The target was the sulfur transfer complex subunit TusB from Enterobacterales.

Target sequence: MLHLIMSSPVTLDMDYLETFIGQTDDILLLQDAVYAGVANSHYFSKLIAKKQSGFYVLKEDAQARGITALLGPKFQLISYQQFVELTVKHSKQITW

Starting minibinder: MSEKKERFLRRAVELVRELERLLRRIEESGGPASEEEAEEIEGYIVMLEAHVRALESMGVSAEEFYRYIQERLQQ

Here is the predicted structure of the unmutated complex.
Amino acid sequence: MLHLIMSSPVTLDMDYLETFIGQTDDILLLQDAVYAGVANSHYFSKLIAKKQSGFYVLKEDAQARGITALLGPKFQLISYQQFVELTVKHSKQITW
Amino acid sequence: MSEKKERFLRRAVELVRELERLLRRIEESGGPASEEEAEEIEGYIVMLEAHVRALESMGVSAEEFYRYIQERLQQ
Repeated sequence: MLHLIMSSPVTLDMDYLETFIGQTDDILLLQDAVYAGVANSHYFSKLIAKKQSGFYVLKEDAQARGITALLGPKFQLISYQQFVELTVKHSKQITW
Repeated sequence: MSEKKERFLRRAVELVRELERLLRRIEESGGPASEEEAEEIEGYIVMLEAHVRALESMGVSAEEFYRYIQERLQQ
């Protein structure tokens, strides 16, 4: 499952969202949701503690917001090509 | 055309078909789109925009992309 997260973490029910994310799912932060990838922001704290990989941030959205250097160590900056590869890897997606 | 480009293009056609089915379902139900449906539509649009950007970086123009999609939707 690919999770497309596009809303600001302030407006999302992050605890509810975390219950839908499985260990083999991929998470991509887009638009204002990239702020949830900031280190020590307390978003995704439960998932970060137990999920080893699959945390992504679109490079263009992080750059536009000036936070590329602030991202937590598990969040990988990805290109548009890498974004498309995620859509190929997963047959289903959920948009938040 | 390279195998990677073809995979991307085929996935884009699938996403367009999924979006068209969603839009048809909303229309048949009398609309307007629910909040959840509107978010789903935005997700498809963002994914399709990513396909355009990725394919442009690989030498496929937006015109070629659009033509490819149009040809496949008529099948």

Every gain, loss and tie below, like every structure, was computed rather than measured.

## Step 1: F8I/A54S

F8I/A54S gave a large predicted loss against the starting design. On the binder's first helix, F8 had lain across target V84, E85 and V88, whereas isoleucine reached only V84. On the second helix, A54 had nestled against target Y80, Q81 and V84, but serine only grazed the last two. Binder K4, R7 and M58 also lost contacts, although E18 gained a hydrogen bond to target Q93. Either edit could have loosened the fit, and neither was kept.

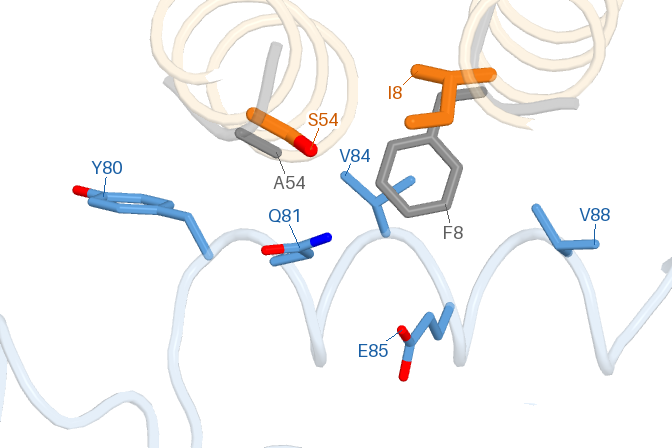
F8I/A54S near target Y80, Q81, V84, E85 and V88, with old side chains in gray, new ones in orange and target residues in blue. Only one of the repeated predictions is pictured each time, with dashes for its possible hydrogen bonds; the text follows the consensus of the predictions, so the two can differ.

## Step 2: K4R/V46W

With K4R/V46W, the design ranked far below the start. Binder K4 had hydrogen-bonded to target Q81, and V46, on the second helix, had fitted against target M6 and F83. The variant could not be placed reliably on the target. Tryptophan may have been too bulky for valine's space, though its effect was not separated from that of K4R. Both were dropped.

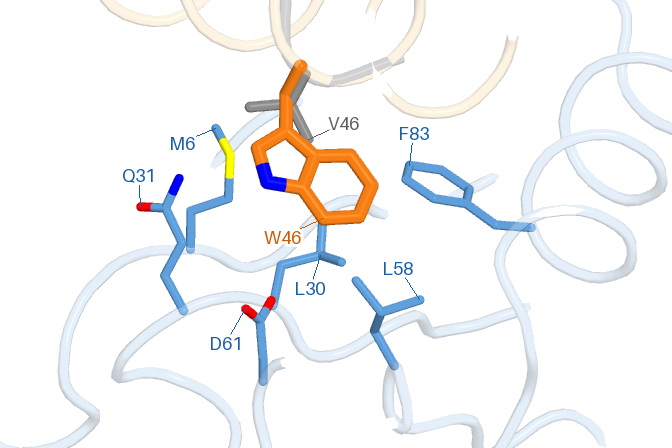
V46W laid onto the earlier pose, near target M6, L30, Q31 and F83.

## Step 3: A54E

A54E was expected to hurt and was not kept. Glutamate made no lasting contact in place of alanine's fit against target Y80, Q81 and V84, and the binder adopted a different pose. This tight, largely nonpolar spot probably had little room for a longer, charged side chain.

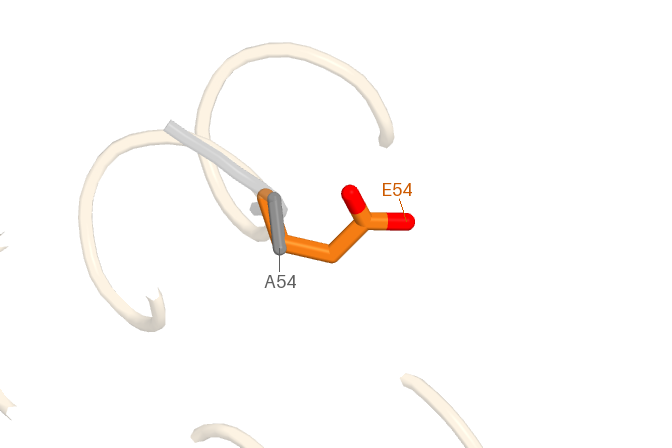
A54E, with the old binder laid onto the new pose and no target residue close enough to draw.

## Step 4: R53V

R53V ranked much lower than the start, which remained the current lead. Arginine on the binder's second helix had rested against target Y80, and with valine no dependable binding pose emerged. A long side chain can lay its methylene groups along an aromatic ring. Valine, short and branched near the backbone, may have lacked that reach, and it is also less comfortable in a helix.

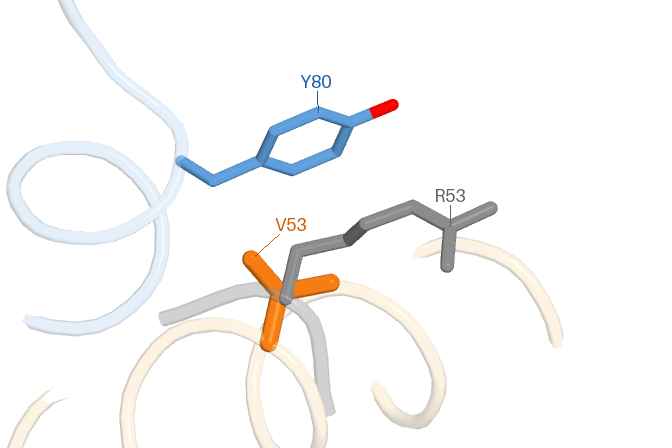
R53V beside target Y80.

## Step 5: V16A/R53K

V16A/R53K produced a predicted gain and became the current lead. Binder position 16, on the first helix, had no sustained target contact with either residue, while K53 leaned on target Y80 as arginine had. Lysine preserved the length and positive charge, and alanine generally favors helices, but the contacts did not explain the gain or show which edit supplied it.

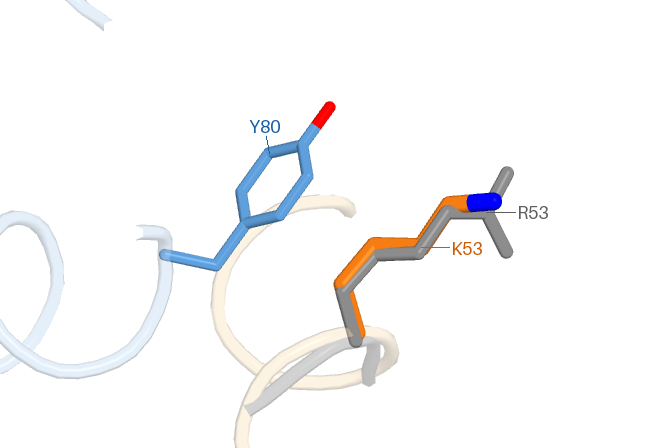
R53K beside target Y80.

## Step 6: R11E/E39D

R11E/E39D ranked lower than the current lead. R11, on the binder's first helix, had hydrogen-bonded to the backbone of target T87 and H90 while lying against T87 and V88. Glutamate, which cannot donate such bonds, held none of these contacts. The pose changed, and binder position 39 traded a faint touch on target M6 and T95 for a hydrogen bond to target H42. Losing the arginine was a plausible cause, though not an isolated one, and both edits were discarded.

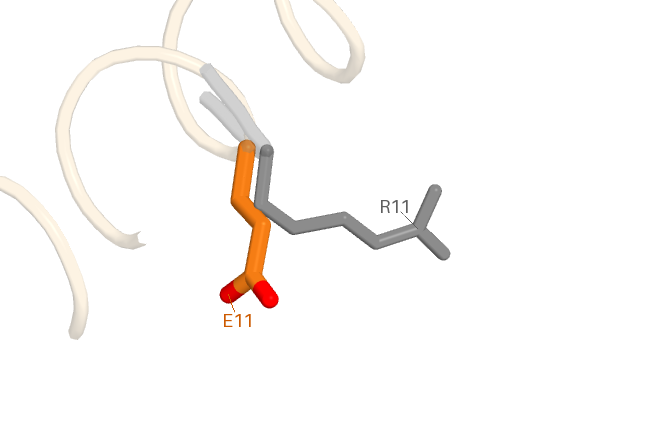
R11E, with the old binder laid onto the new pose and no target residue near enough to show.

## Step 7: E39R

E39R was expected to help, and it was carried forward. Early in the binder's second helix, glutamate had only brushed target M6 and T95, whereas arginine settled against W96, the target's last residue. Arginine's flat, positive end suits a tryptophan ring, which probably accounted for the gain. It came even though binder K4 lost its hydrogen bond to target Q81.

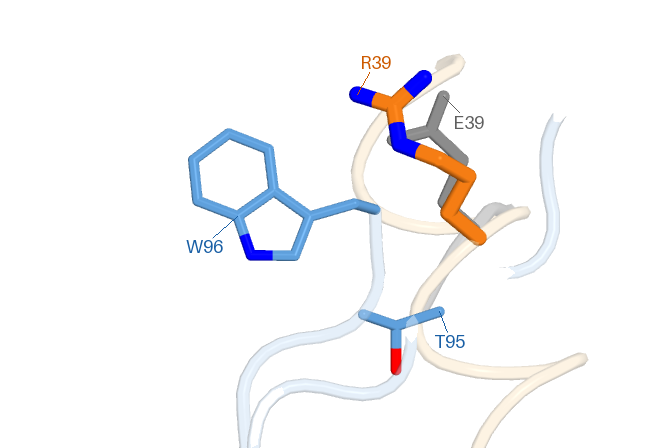
E39R near target T95 and W96.

## Step 8: L15D

For L15D, the predicted loss was large, and the edit was rejected. Leucine on the binder's first helix had only skimmed target T87 and Q93, and aspartate made no stable contact. Binder H51 lost target T87 and A54 lost V84, despite new bonds from binder K4 to target Q81 and E85. Leucine may have supported the packing between the binder's helices, where a charge would be costly.

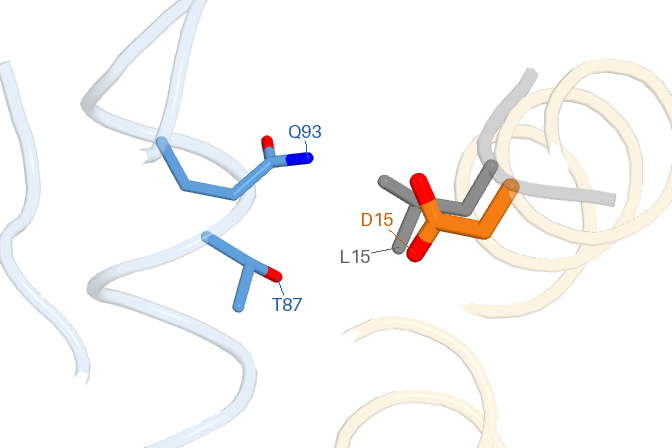
L15D near target T87 and Q93.

## Step 9: K4Y/E40D

K4Y/E40D was expected to hurt, so the current lead stood. Near the binder's N-terminus, K4 had only grazed target Q81 and E85, while tyrosine pressed against E85 and hydrogen-bonded to it. On the second helix, D40 lightly touched target T95, where glutamate had made no regular contact. Binder R11, R39 and K53 also added contacts with target Q93, T95 and Y80, respectively. These additions did not explain the loss.

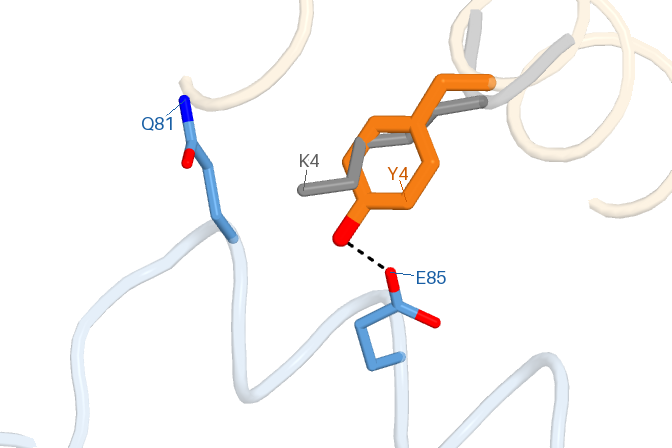
K4Y near target Q81 and E85.

## Step 10: E36Q

E36Q left the ranking about level and was not adopted. Glutamate at the start of the binder's second helix had no persistent target contact, and glutamine just reached target T95. The charge at this peripheral position seemed to matter little.

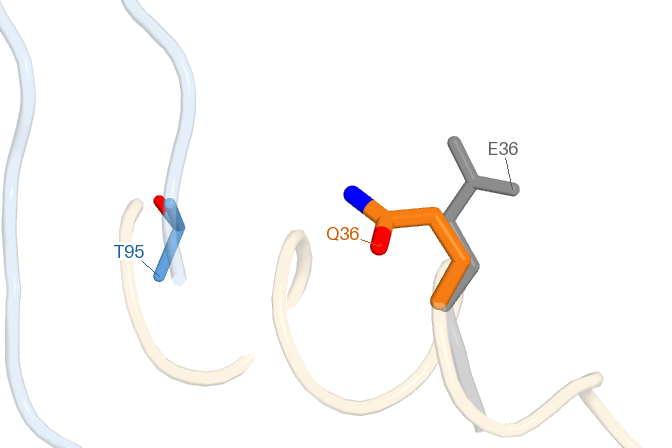
E36Q near target T95.

## Step 11: R39H/A50D

R39H/A50D ranked far lower than the current lead. Binder R39 had lain against target W96, and A50, midway along the second helix, had been tucked against target Y80 and F83. No trustworthy pose was found for the variant. Burying aspartate against aromatic rings would be unfavorable, and histidine may have fallen short of W96, but their effects could not be told apart. Neither was retained.

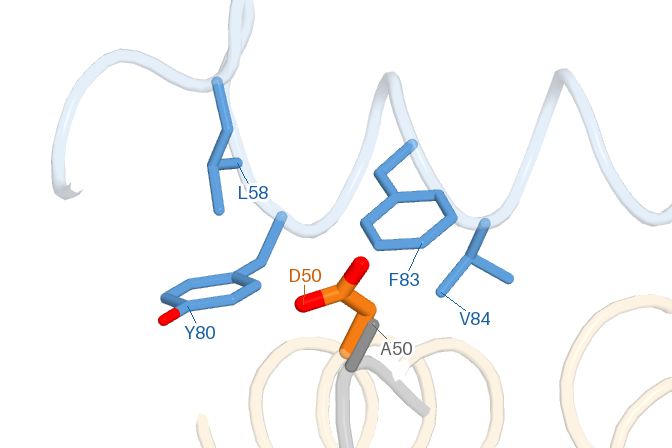
A50D laid onto the earlier pose, near target L58, Y80, F83 and V84.

## Step 12: K4Y/H51F

The pair K4Y/H51F brought a predicted loss and was set aside. Binder Y4 hydrogen-bonded to target Q81 and E85, and R11 gained a bond to target Q93. On the second helix, F51 covered target V84 and T87 as histidine had. Further along that helix, however, A54 lost target Y80, and S57 and M58 lost Q81. The edits may together have shifted this end of the binder.

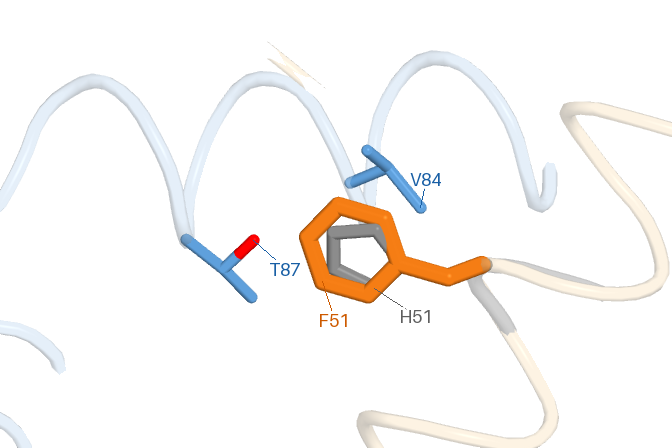
H51F against target V84 and T87.

## Step 13: K4Y/P32G

K4Y/P32G also ranked lower, and neither edit was kept. This time binder Y4 hardly reached target E85, and binder R7 lost its salt bridge to that residue. Position 32, in the binder's connecting loop, stayed off the target, though glycine may have made the loop floppier. Tyrosine at position 4 had now appeared in three losing variants, always with another edit, so it was suspect but not proven responsible.

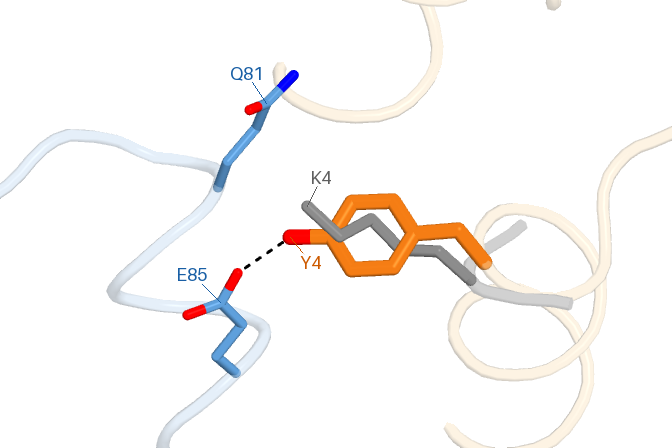
K4Y beside target Q81 and E85.

## Step 14: R7Q/K53L

R7Q/K53L made little predicted difference, and the current lead was retained. On the binder's first helix, Q7 gave up arginine's salt bridge to target E85 and rested against V88, while binder K4 formed a bridge to E85, perhaps compensating. L53 kept the contact with target Y80, suggesting that nonpolar packing could serve there without a positive charge. Binder A54 lost its contact with target Y80, and M58 lost Q81.

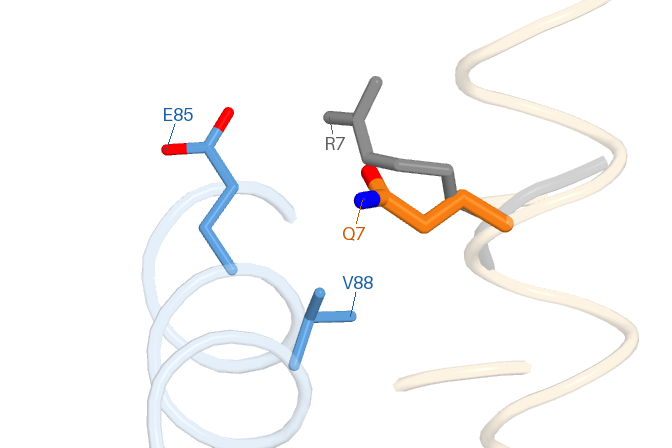
R7Q near target E85 and V88.

## Step 15: F8I/K53N

F8I/K53N was expected to hurt badly and went no further. As in step 1, binder I8 held target V84 but not E85 or V88. N53 still touched target Y80, while binder A54 lost V84 and M58 lost Q81. A second large loss involving F8I pointed to the value of phenylalanine's broad ring, although the short, polar asparagine could have contributed.

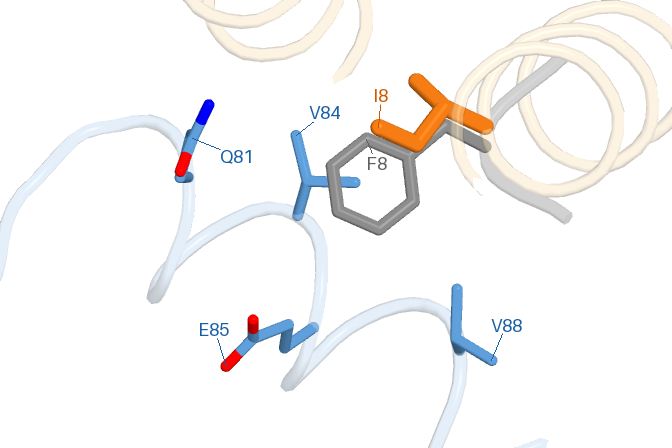
F8I near target Q81, V84, E85 and V88.

## Step 16: A16V/K53R

A16V/K53R ranked about even with the current lead and did not replace it. These edits undid step 5 while keeping R39. Binder V16 stayed off the target, R53 lay against target Y80, and binder K4 regained its hydrogen bond to target Q81. With R39 present, the earlier pair therefore seemed to add little.

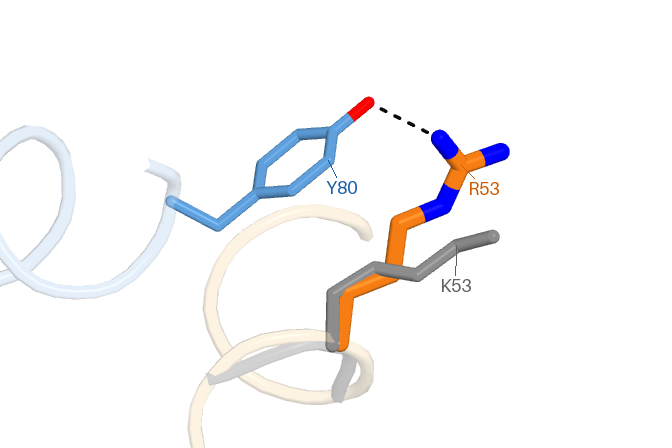
K53R beside target Y80.

## Step 17: F8L/R11N

F8L/R11N came out as a predicted loss and was not carried forward. Like isoleucine, leucine at binder position 8 reached only target V84. N11 hydrogen-bonded to target T87 and touched V88, but lacked arginine's bond to the H90 backbone. Binder Y44, H51 and M58 also lost target Q93, T87 and Q81, respectively. Both replacements probably covered too little of the target, though their shares of the loss were unknown.

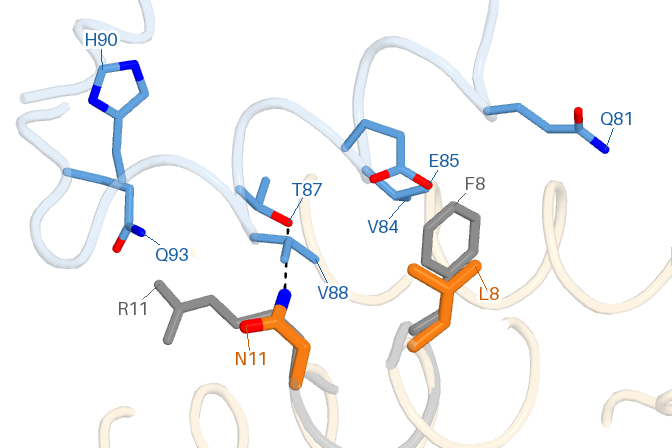
F8L/R11N near target V84, E85, T87, V88 and H90.

## The best design and what TusB favored

The best design was the one from step 7, carrying V16A/E39R/R53K. It ranked far higher than the start and had a confidently predicted interface.

Final sequence: MSEKKERFLRRAVELARELERLLRRIEESGGPASEEEAREIEGYIVMLEAHVKALESMGVSAEEFYRYIQERLQQ

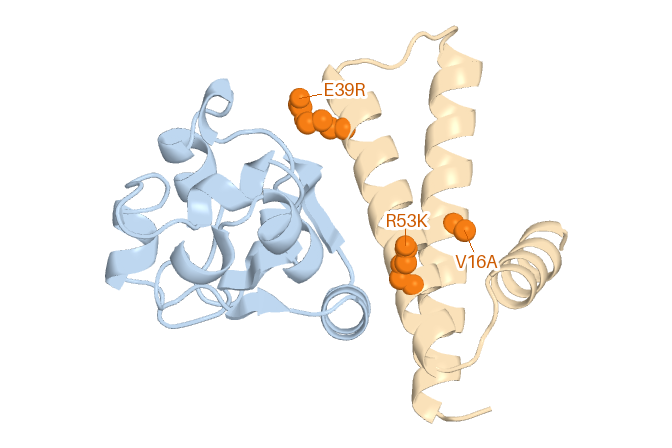
The final complex, with the target in pale blue, the binder in pale orange and side chains that differ from the start as orange spheres.

The predictions favored a binder that fitted closely along the target helix from Y80 to V88. On the binder's first helix, that meant a broad aromatic ring at position 8 over target V84, E85 and V88, and arginine at 11 to reach the backbone of target T87 and H90. Leucine at 15 appeared important despite little direct contact, while the salt bridge from R7 seemed replaceable.

On the second helix, the predictions favored compact nonpolar residues at 46, 50 and 54, facing target M6, Y80, F83 and V84. Position 53 accepted lysine, arginine or, alongside R7Q, leucine against target Y80. Arginine at 39, against target W96, was the only edit to give a predicted gain by itself. Binder E42, Y44, M47, S57 and M58 completed the modelled interface but were never varied, and H51 covered target V84 and T87.

The clearest things to avoid were acidic residues at binder positions 15 and 54 and valine at 53. Acids at 11 or 50, tryptophan at 46, smaller side chains at 8 and tyrosine at 4 also accompanied predicted losses, though only in paired edits. Extra hydrogen bonds at the edge did not rescue variants that lost packing at the center.